Scientist: The target is the cyanophage baseplate Pam3 plug gp18 domain-containing protein, possibly just one domain of it: MSTTYIDTLPLYQDRKYRYAVALEGISRVLQFYWNSRSRQWHMDIFDEELNPILTGLALVPQYPIIADYAMQHIGFNGYFLLMPVNLEQVQYKHDASDIVPQFFELLYVNVDLEEDAE

The starting design is a 91-residue minibinder: EVRFYVTREKKPDGSIEYIMIYEATFPDGRKVKMVFYVRSILMLAKHMIALNLYAGAKEGKVYLKNFTEEEYKRLERLLKKAGLILERIEN

Folding the sequences together gives this model.
Amino acid sequence: MSTTYIDTLPLYQDRKYRYAVALEGISRVLQFYWNSRSRQWHMDIFDEELNPILTGLALVPQYPIIADYAMQHIGFNGYFLLMPVNLEQVQYKHDASDIVPQFFELLYVNVDLEEDAE
Amino acid sequence: EVRFYVTREKKPDGSIEYIMIYEATFPDGRKVKMVFYVRSILMLAKHMIALNLYAGAKEGKVYLKNFTEEEYKRLERLLKKAGLILERIEN
């Protein structure tokens, strides 16, 4: 899968959930949970047999590029991007569990672009 | 309409960081402003391509601060490979 694409990944208000998804043609399980002490959403990535691959990724508006280098280290070209739906309706508060799922979209982004070898 | 304001800064440890302010108005009237911290021209190009694709935009404006001409030409070449032509604007 070496074409440029953007997939929108669902976010839900349930405090913990998981679902299967193909990232660059490879089956993965994404798990999302709300940490009530830190007041942040986190995402975990498992393989299809639920072995952990990358865990504890924070979904926060101030750092919208998620796992760009970590995905590269495990052989993926893409990364995750947390995009606000409407900036004027959201003041980058993320300390309630309904804010990120309601006012943001999570994207998986793959851009087919390489440096010239010459 | 899509706009990128990018400043090249040299950090105290000698590494280079690109701070990109992305501003977009989508066809439905939605407005987005975001700040990105990027460590390479390749990743900067990838983000610009993805953000334009997400917005449905084939053109936009870019304001570059502290870029060398080599960095600009490299960025322009990478964007052109993906069919993205950005108008460079002087501040």

How does it sit?

Colleague: All structures and binding effects here are computed, with none measured experimentally. The binder's third strand lays M34 and F36 across a hydrophobic patch formed by target P64, I65, L81 and M83. Its first helix covers target Y79, L107 and V111, while its second meets L113 and the target's acidic tail.

Scientist: What do binder mutations R30→K and A50→F do?

Colleague: The design ranks far lower than the start. On the first helix, A50 only grazed the target, whereas F50 presses against target I6, L81, L107 and V109. Binder position 30 loses its hydrogen bond to the target's V85 backbone, and the pose shifts. The ring may be too bulky, though neither mutation is tested alone.

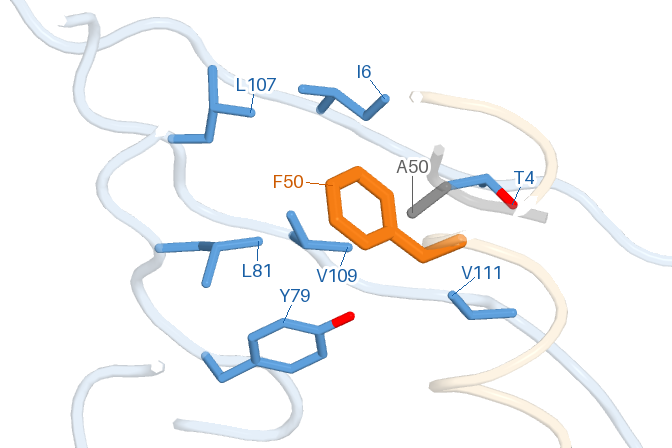
A50→F is shown with the old side chain gray, the new one orange, and target residues including I6, L81, L107 and V109 blue. In every panel, a dashed line is a polar contact in that particular model; the text follows the consensus of the predictions, so the two can differ.

Scientist: And L53→Y with N66→G?

Colleague: The prediction is about level, so the start stays. On the first helix, Y53 keeps leucine's contact with target I6 and adds T4, without evident benefit. Binder loop position 66 has no lasting contact either way.

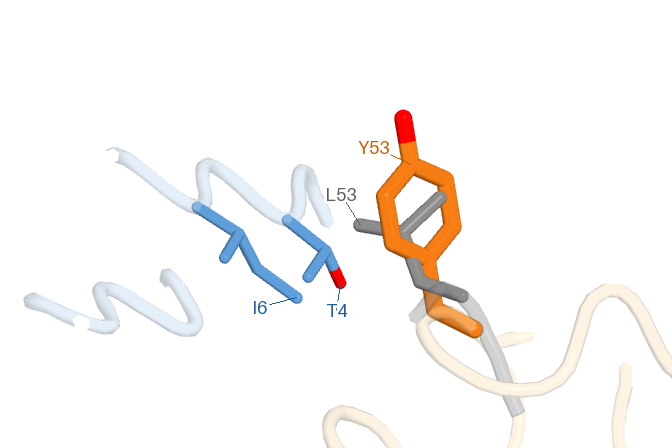
L53→Y is shown beside target T4 and I6.

Scientist: What about L42→Y, H47→Y and L53→N, all on the first helix?

Colleague: Together they come out behind in the prediction. Binder Y42 keeps leucine's neighbours, target L113 and E115, while position 47 switches its hydrogen bond from target Y79 to D68. Binder N53 loses target I6, and binder M43 leaves Y79. Reduced hydrophobic contact may be the cost.

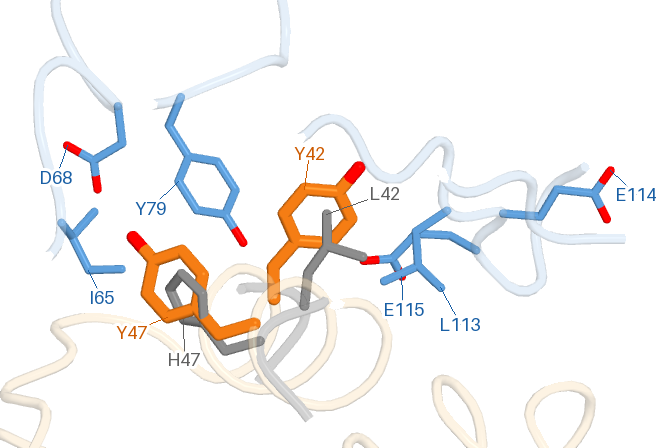
H47→Y and L42→Y appear with target D68, Y79, L113 and E115.

Scientist: How do R39→K, A50→Q and L78→S fare?

Colleague: The predicted effect is strongly negative, and the model cannot place the binder reliably. Originally, binder R39 rested against target Y69, and binder L78 against L113. Serine offers less hydrophobic surface, and glutamine may crowd position 50, but there are no dependable new contacts to check.

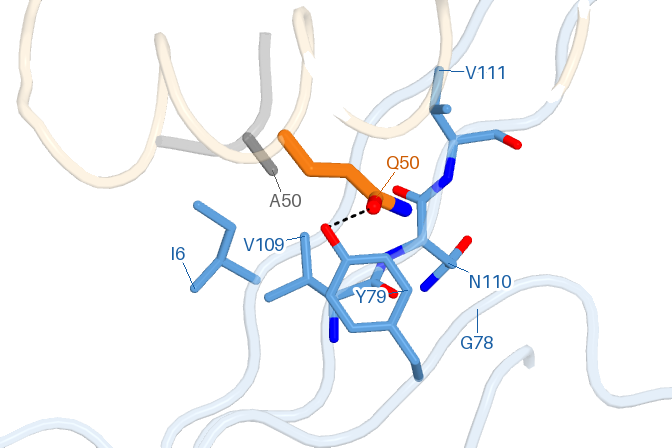
A50→Q is shown among target I6, Y79, V109 and V111.

Scientist: What happens with K31→R, K33→R and M43→E?

Colleague: This design roughly ties with the start and is not kept. On the third strand, position 31 loses its backbone hydrogen bond with target L87, and R33 makes no stable contact. Binder M43 lay against target D68 and Y79, whereas glutamate puts like charges together at D68. Those changes look unfavourable, so the contacts don't explain the tie.

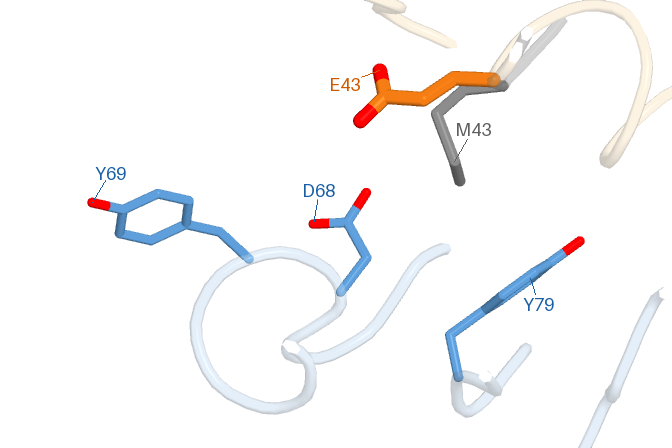
M43→E appears near target D68, Y69 and Y79.

Scientist: And V32→A, Y37→R and K46→R?

Colleague: By the model, that design is less likely to bind. Binder R37 and R46 gain hydrogen bonds to the target backbone at Q62 and L113, respectively. However, the shorter A32 loses target P84, and binder F36 and H47 both lose I65. The polar gains may not repay the lost packing.

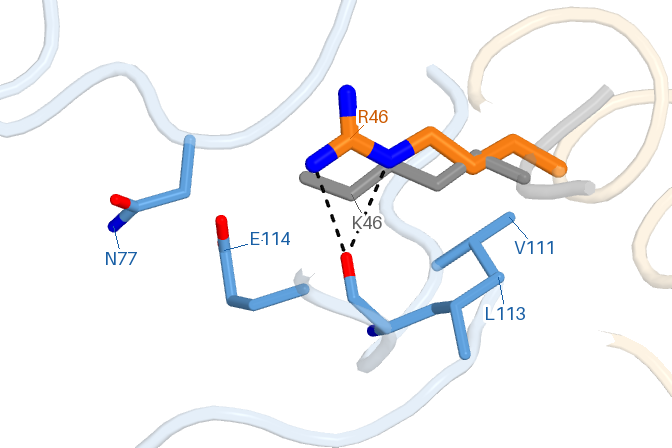
K46→R is shown with target N77, V111, L113 and E114.

Scientist: What comes of K31→R, A50→K and L51→H?

Colleague: They rank far lower, with no trustworthy placement of the binder. Its L51 had touched target M83, a hydrophobic partner less suited to histidine. Lysine also puts a long, charged chain at position 50, plausibly another problem of room.

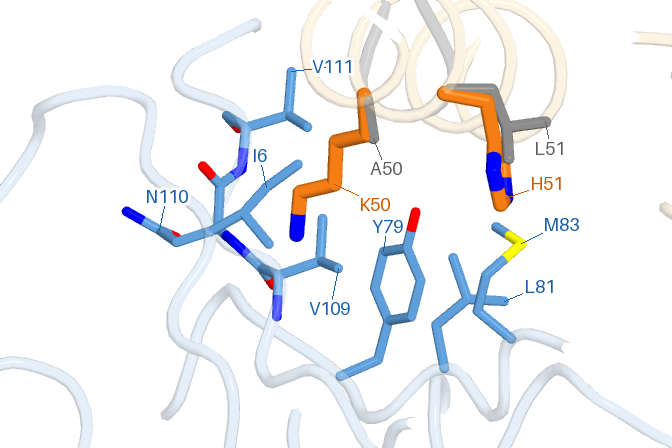
A50→K and L51→H are overlaid on the earlier design's pose, near target I6, Y79, M83 and V109.

Scientist: How about R30→L, F36→E and R77→L?

Colleague: The result is inferior by the score. Binder F36 covered target P64, I65 and L81, but glutamate turns to Q62 and the Y63 backbone. The leucines give up a hydrogen bond to target V85 and a salt bridge with target D116. Any of these losses could contribute.

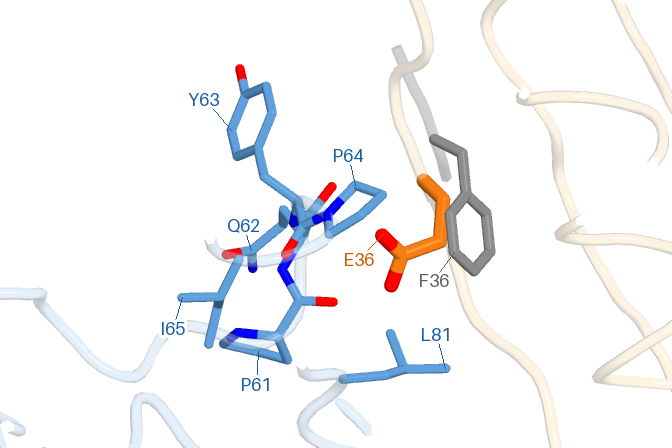
F36→E appears with target Q62, Y63, P64, I65 and L81.

Scientist: What do A50→G, L53→N and L78→Y do?

Colleague: This design comes out ahead in the prediction and becomes the best design so far. On the second helix, L78 touched only target L113. Tyrosine also reaches E115 and D116, hydrogen bonding to the latter's backbone. Binder N53 trades target I6 for a hydrogen bond with T4, while G50 still only skims the surface. A better grip on the tail is a plausible reason, but the three mutations carry forward together without separate credit.

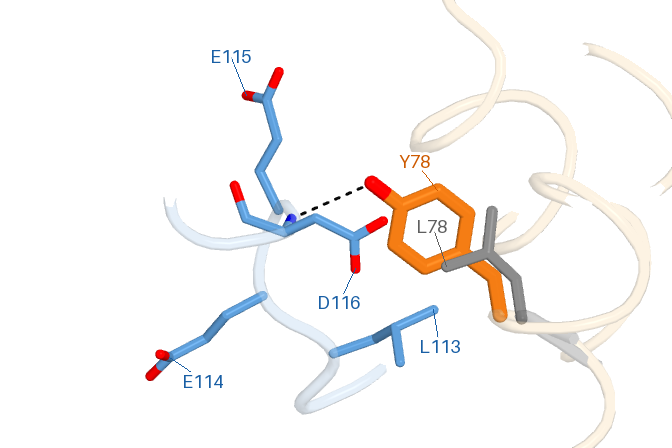
L78→Y is shown beside target L113, E114, E115 and D116.

Scientist: On that background, what about M43→Y and H47→Y?

Colleague: The pair ranks higher, and both are kept. Binder M43 touched target Q72, and Y43 adds a hydrogen bond to it along with contact to Y69. Binder Y47 stays against target I65 and Y79 but loses histidine's hydrogen bond to D68. The larger rings may fill this surface better.

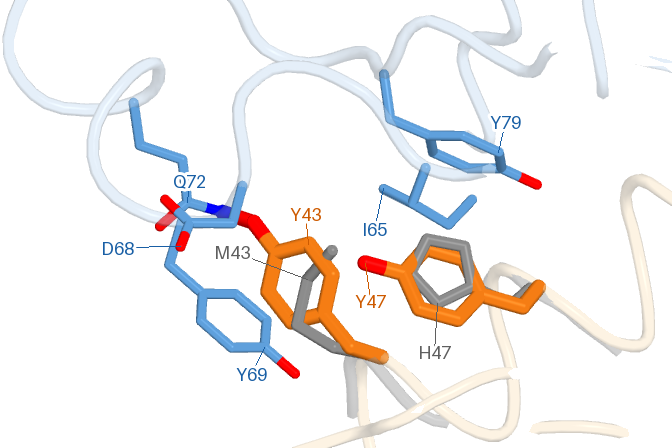
H47→Y and M43→Y appear with target I65, D68, Y69, Q72 and Y79.

Scientist: And V35→T, G50→E and A82→R?

Colleague: Binding is much less likely, by the model, and no reliable pose emerges. All three binder positions had only glancing contacts. Glutamate at 50 would bring bulk and charge near target V109 and V111. Every design with a residue larger than alanine there has fallen far behind, suggesting tight space, although each carried other mutations.

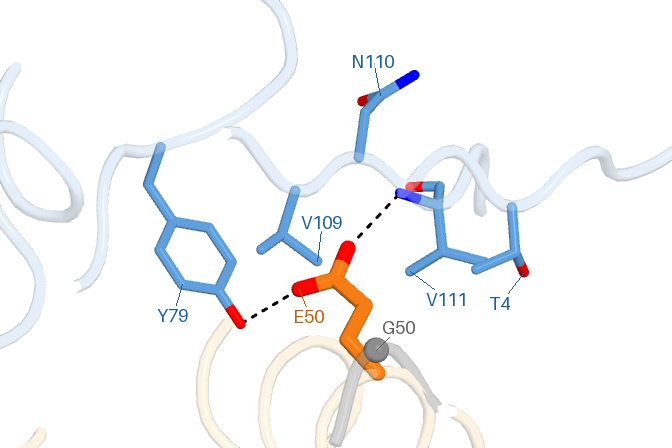
G50→E is shown among target T4, Y79, V109 and V111.

Scientist: What follows from V32→P, F36→L and K81→N?

Colleague: The ranking hardly moves, so none is kept. Binder L36 retains target P64 and L81, exchanging I65 for Q62. Binder P32 loosens contact with target M83 and P84, and N81 loses lysine's contacts with target S2, L113 and D116. Gains elsewhere, including a salt bridge from binder R30 to target E105, may compensate.

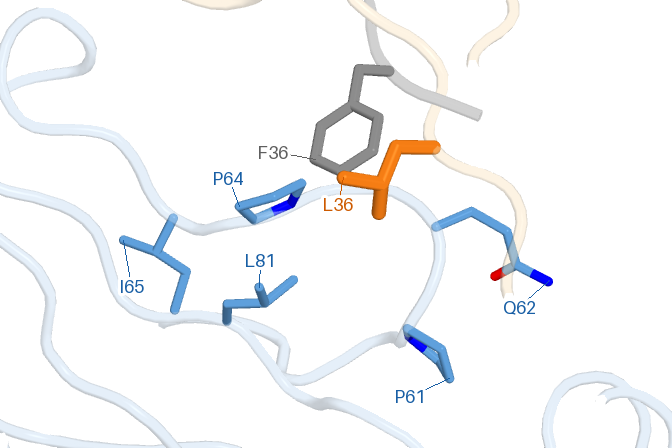
F36→L appears near target Q62, P64, I65 and L81.

Scientist: How do L42→Y, Y43→M and N52→M compare?

Colleague: The predicted effect is positive, making this the best design so far. Binder Y42 stays against target L113 and E115 and adds a hydrogen bond to the L113 backbone. The restored M43 keeps target Y69 and Q72 without tyrosine's hydrogen bond, and position 52 has no persistent contact before or after. Binder Y42, Y47 and N53 fell behind together on the starting design, yet all are now retained, so their surroundings seem to matter.

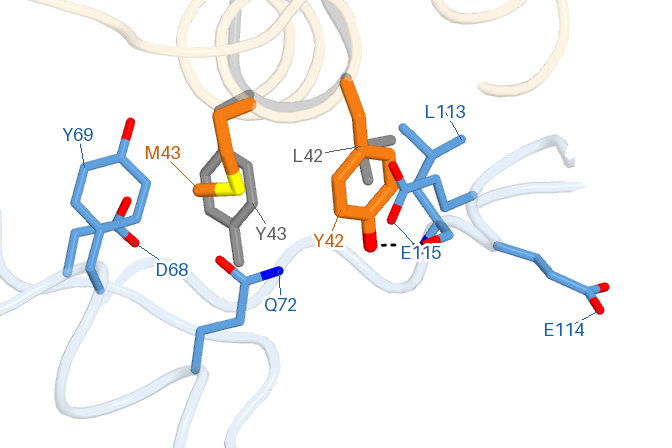
L42→Y and Y43→M are shown with target Y69, Q72, L113 and E115.

Scientist: What about F36→M, R74→K and Y78→K?

Colleague: That design is far inferior by the score. Binder K78 only brushes the tail that tyrosine held, K74 loses target E118, and M36 keeps target P64 but not I65 or L81. The pose also shifts. Positive charge alone seems a poor substitute for close fit, even beside an acidic tail.

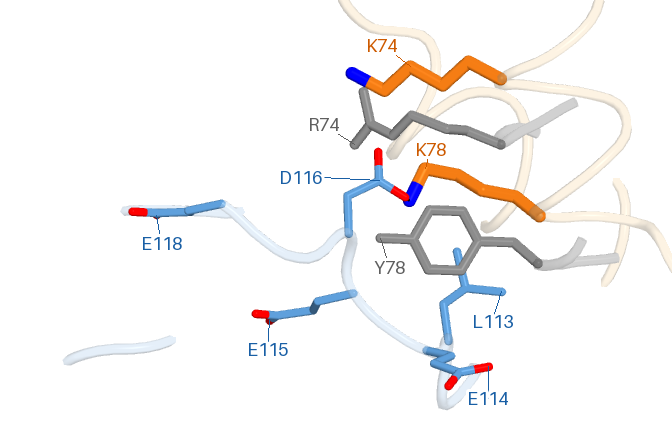
Y78→K and R74→K appear beside target L113, E115, D116 and E118.

Scientist: And F36→I, Y47→D and R74→L?

Colleague: They come out far behind in the prediction. In the best design so far, binder Y47 touches target I65 and Y79 and hydrogen bonds to D68. Aspartate keeps only Y79 and may be repelled by D68. Binder I36 loses target I65 and L81, and L74 loses target E118, so several areas thin out at once.

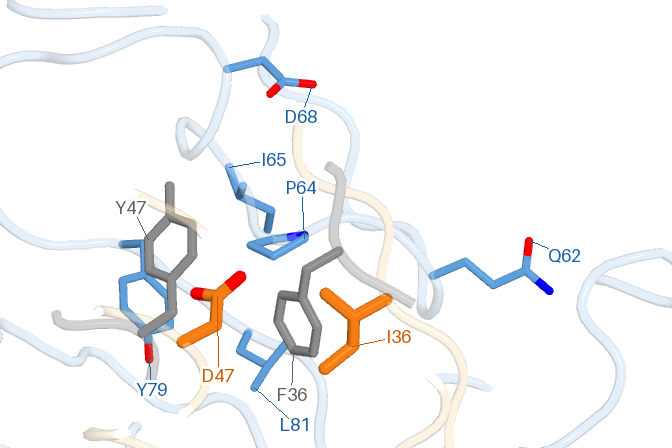
Y47→D and F36→I are shown with target P64, I65, D68, Y79 and L81.

Scientist: What do Y42→R and Y47→H give?

Colleague: The design ranks much lower. Binder R42 exchanges the hydrogen bond to target L113 for a salt bridge with E115. Binder H47 hydrogen bonds to target D68 and Y79 but loses tyrosine's packing against D68, and binder Y78 loses its bond to the D116 backbone. Tyrosine's bulk may matter, though these trades don't fully explain so large a drop.

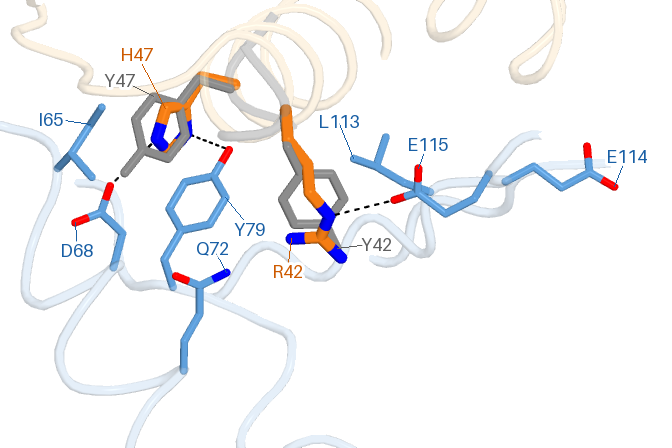
Y47→H and Y42→R appear with target I65, D68, Y79, L113 and E115.

Scientist: Which design is best overall?

Colleague: The one carrying L42→Y, H47→Y, A50→G, N52→M, L53→N and L78→Y. It ranks far higher than the start, and its interface is predicted with confidence. Its sequence is: EVRFYVTREKKPDGSIEYIMIYEATFPDGRKVKMVFYVRSIYMLAKYMIGLMNYAGAKEGKVYLKNFTEEEYKRLERYLKKAGLILERIEN

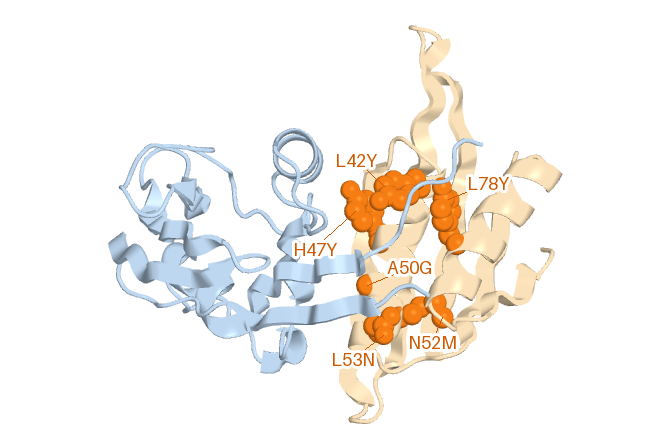
The whole final complex is shown with the target pale blue, the binder pale orange, and side chains that differ from the start as orange spheres.

Scientist: So what does this target want from a binder?

Colleague: The mutations came in groups, so each preference is an inference. The predictions favor hydrophobic side chains at binder positions 32, 34 and 36, over target P64, I65, L81, M83 and P84. Phenylalanine suits 36, and leucine appears tolerable. On the first helix they favor Y47 against target I65, D68 and Y79, with glycine or alanine at 50. Position 43 is more forgiving, and the unchanged binder Y54 meets target M83, L107 and E105.

Along target L113 to D116, they favor tyrosines at binder 42 and 78, combining packing with hydrogen bonds to the backbone, while binder R77 and K81 pair with D116. They disfavor anything large at 50, and charged replacements for the rings at 36, 42, 47 and 78.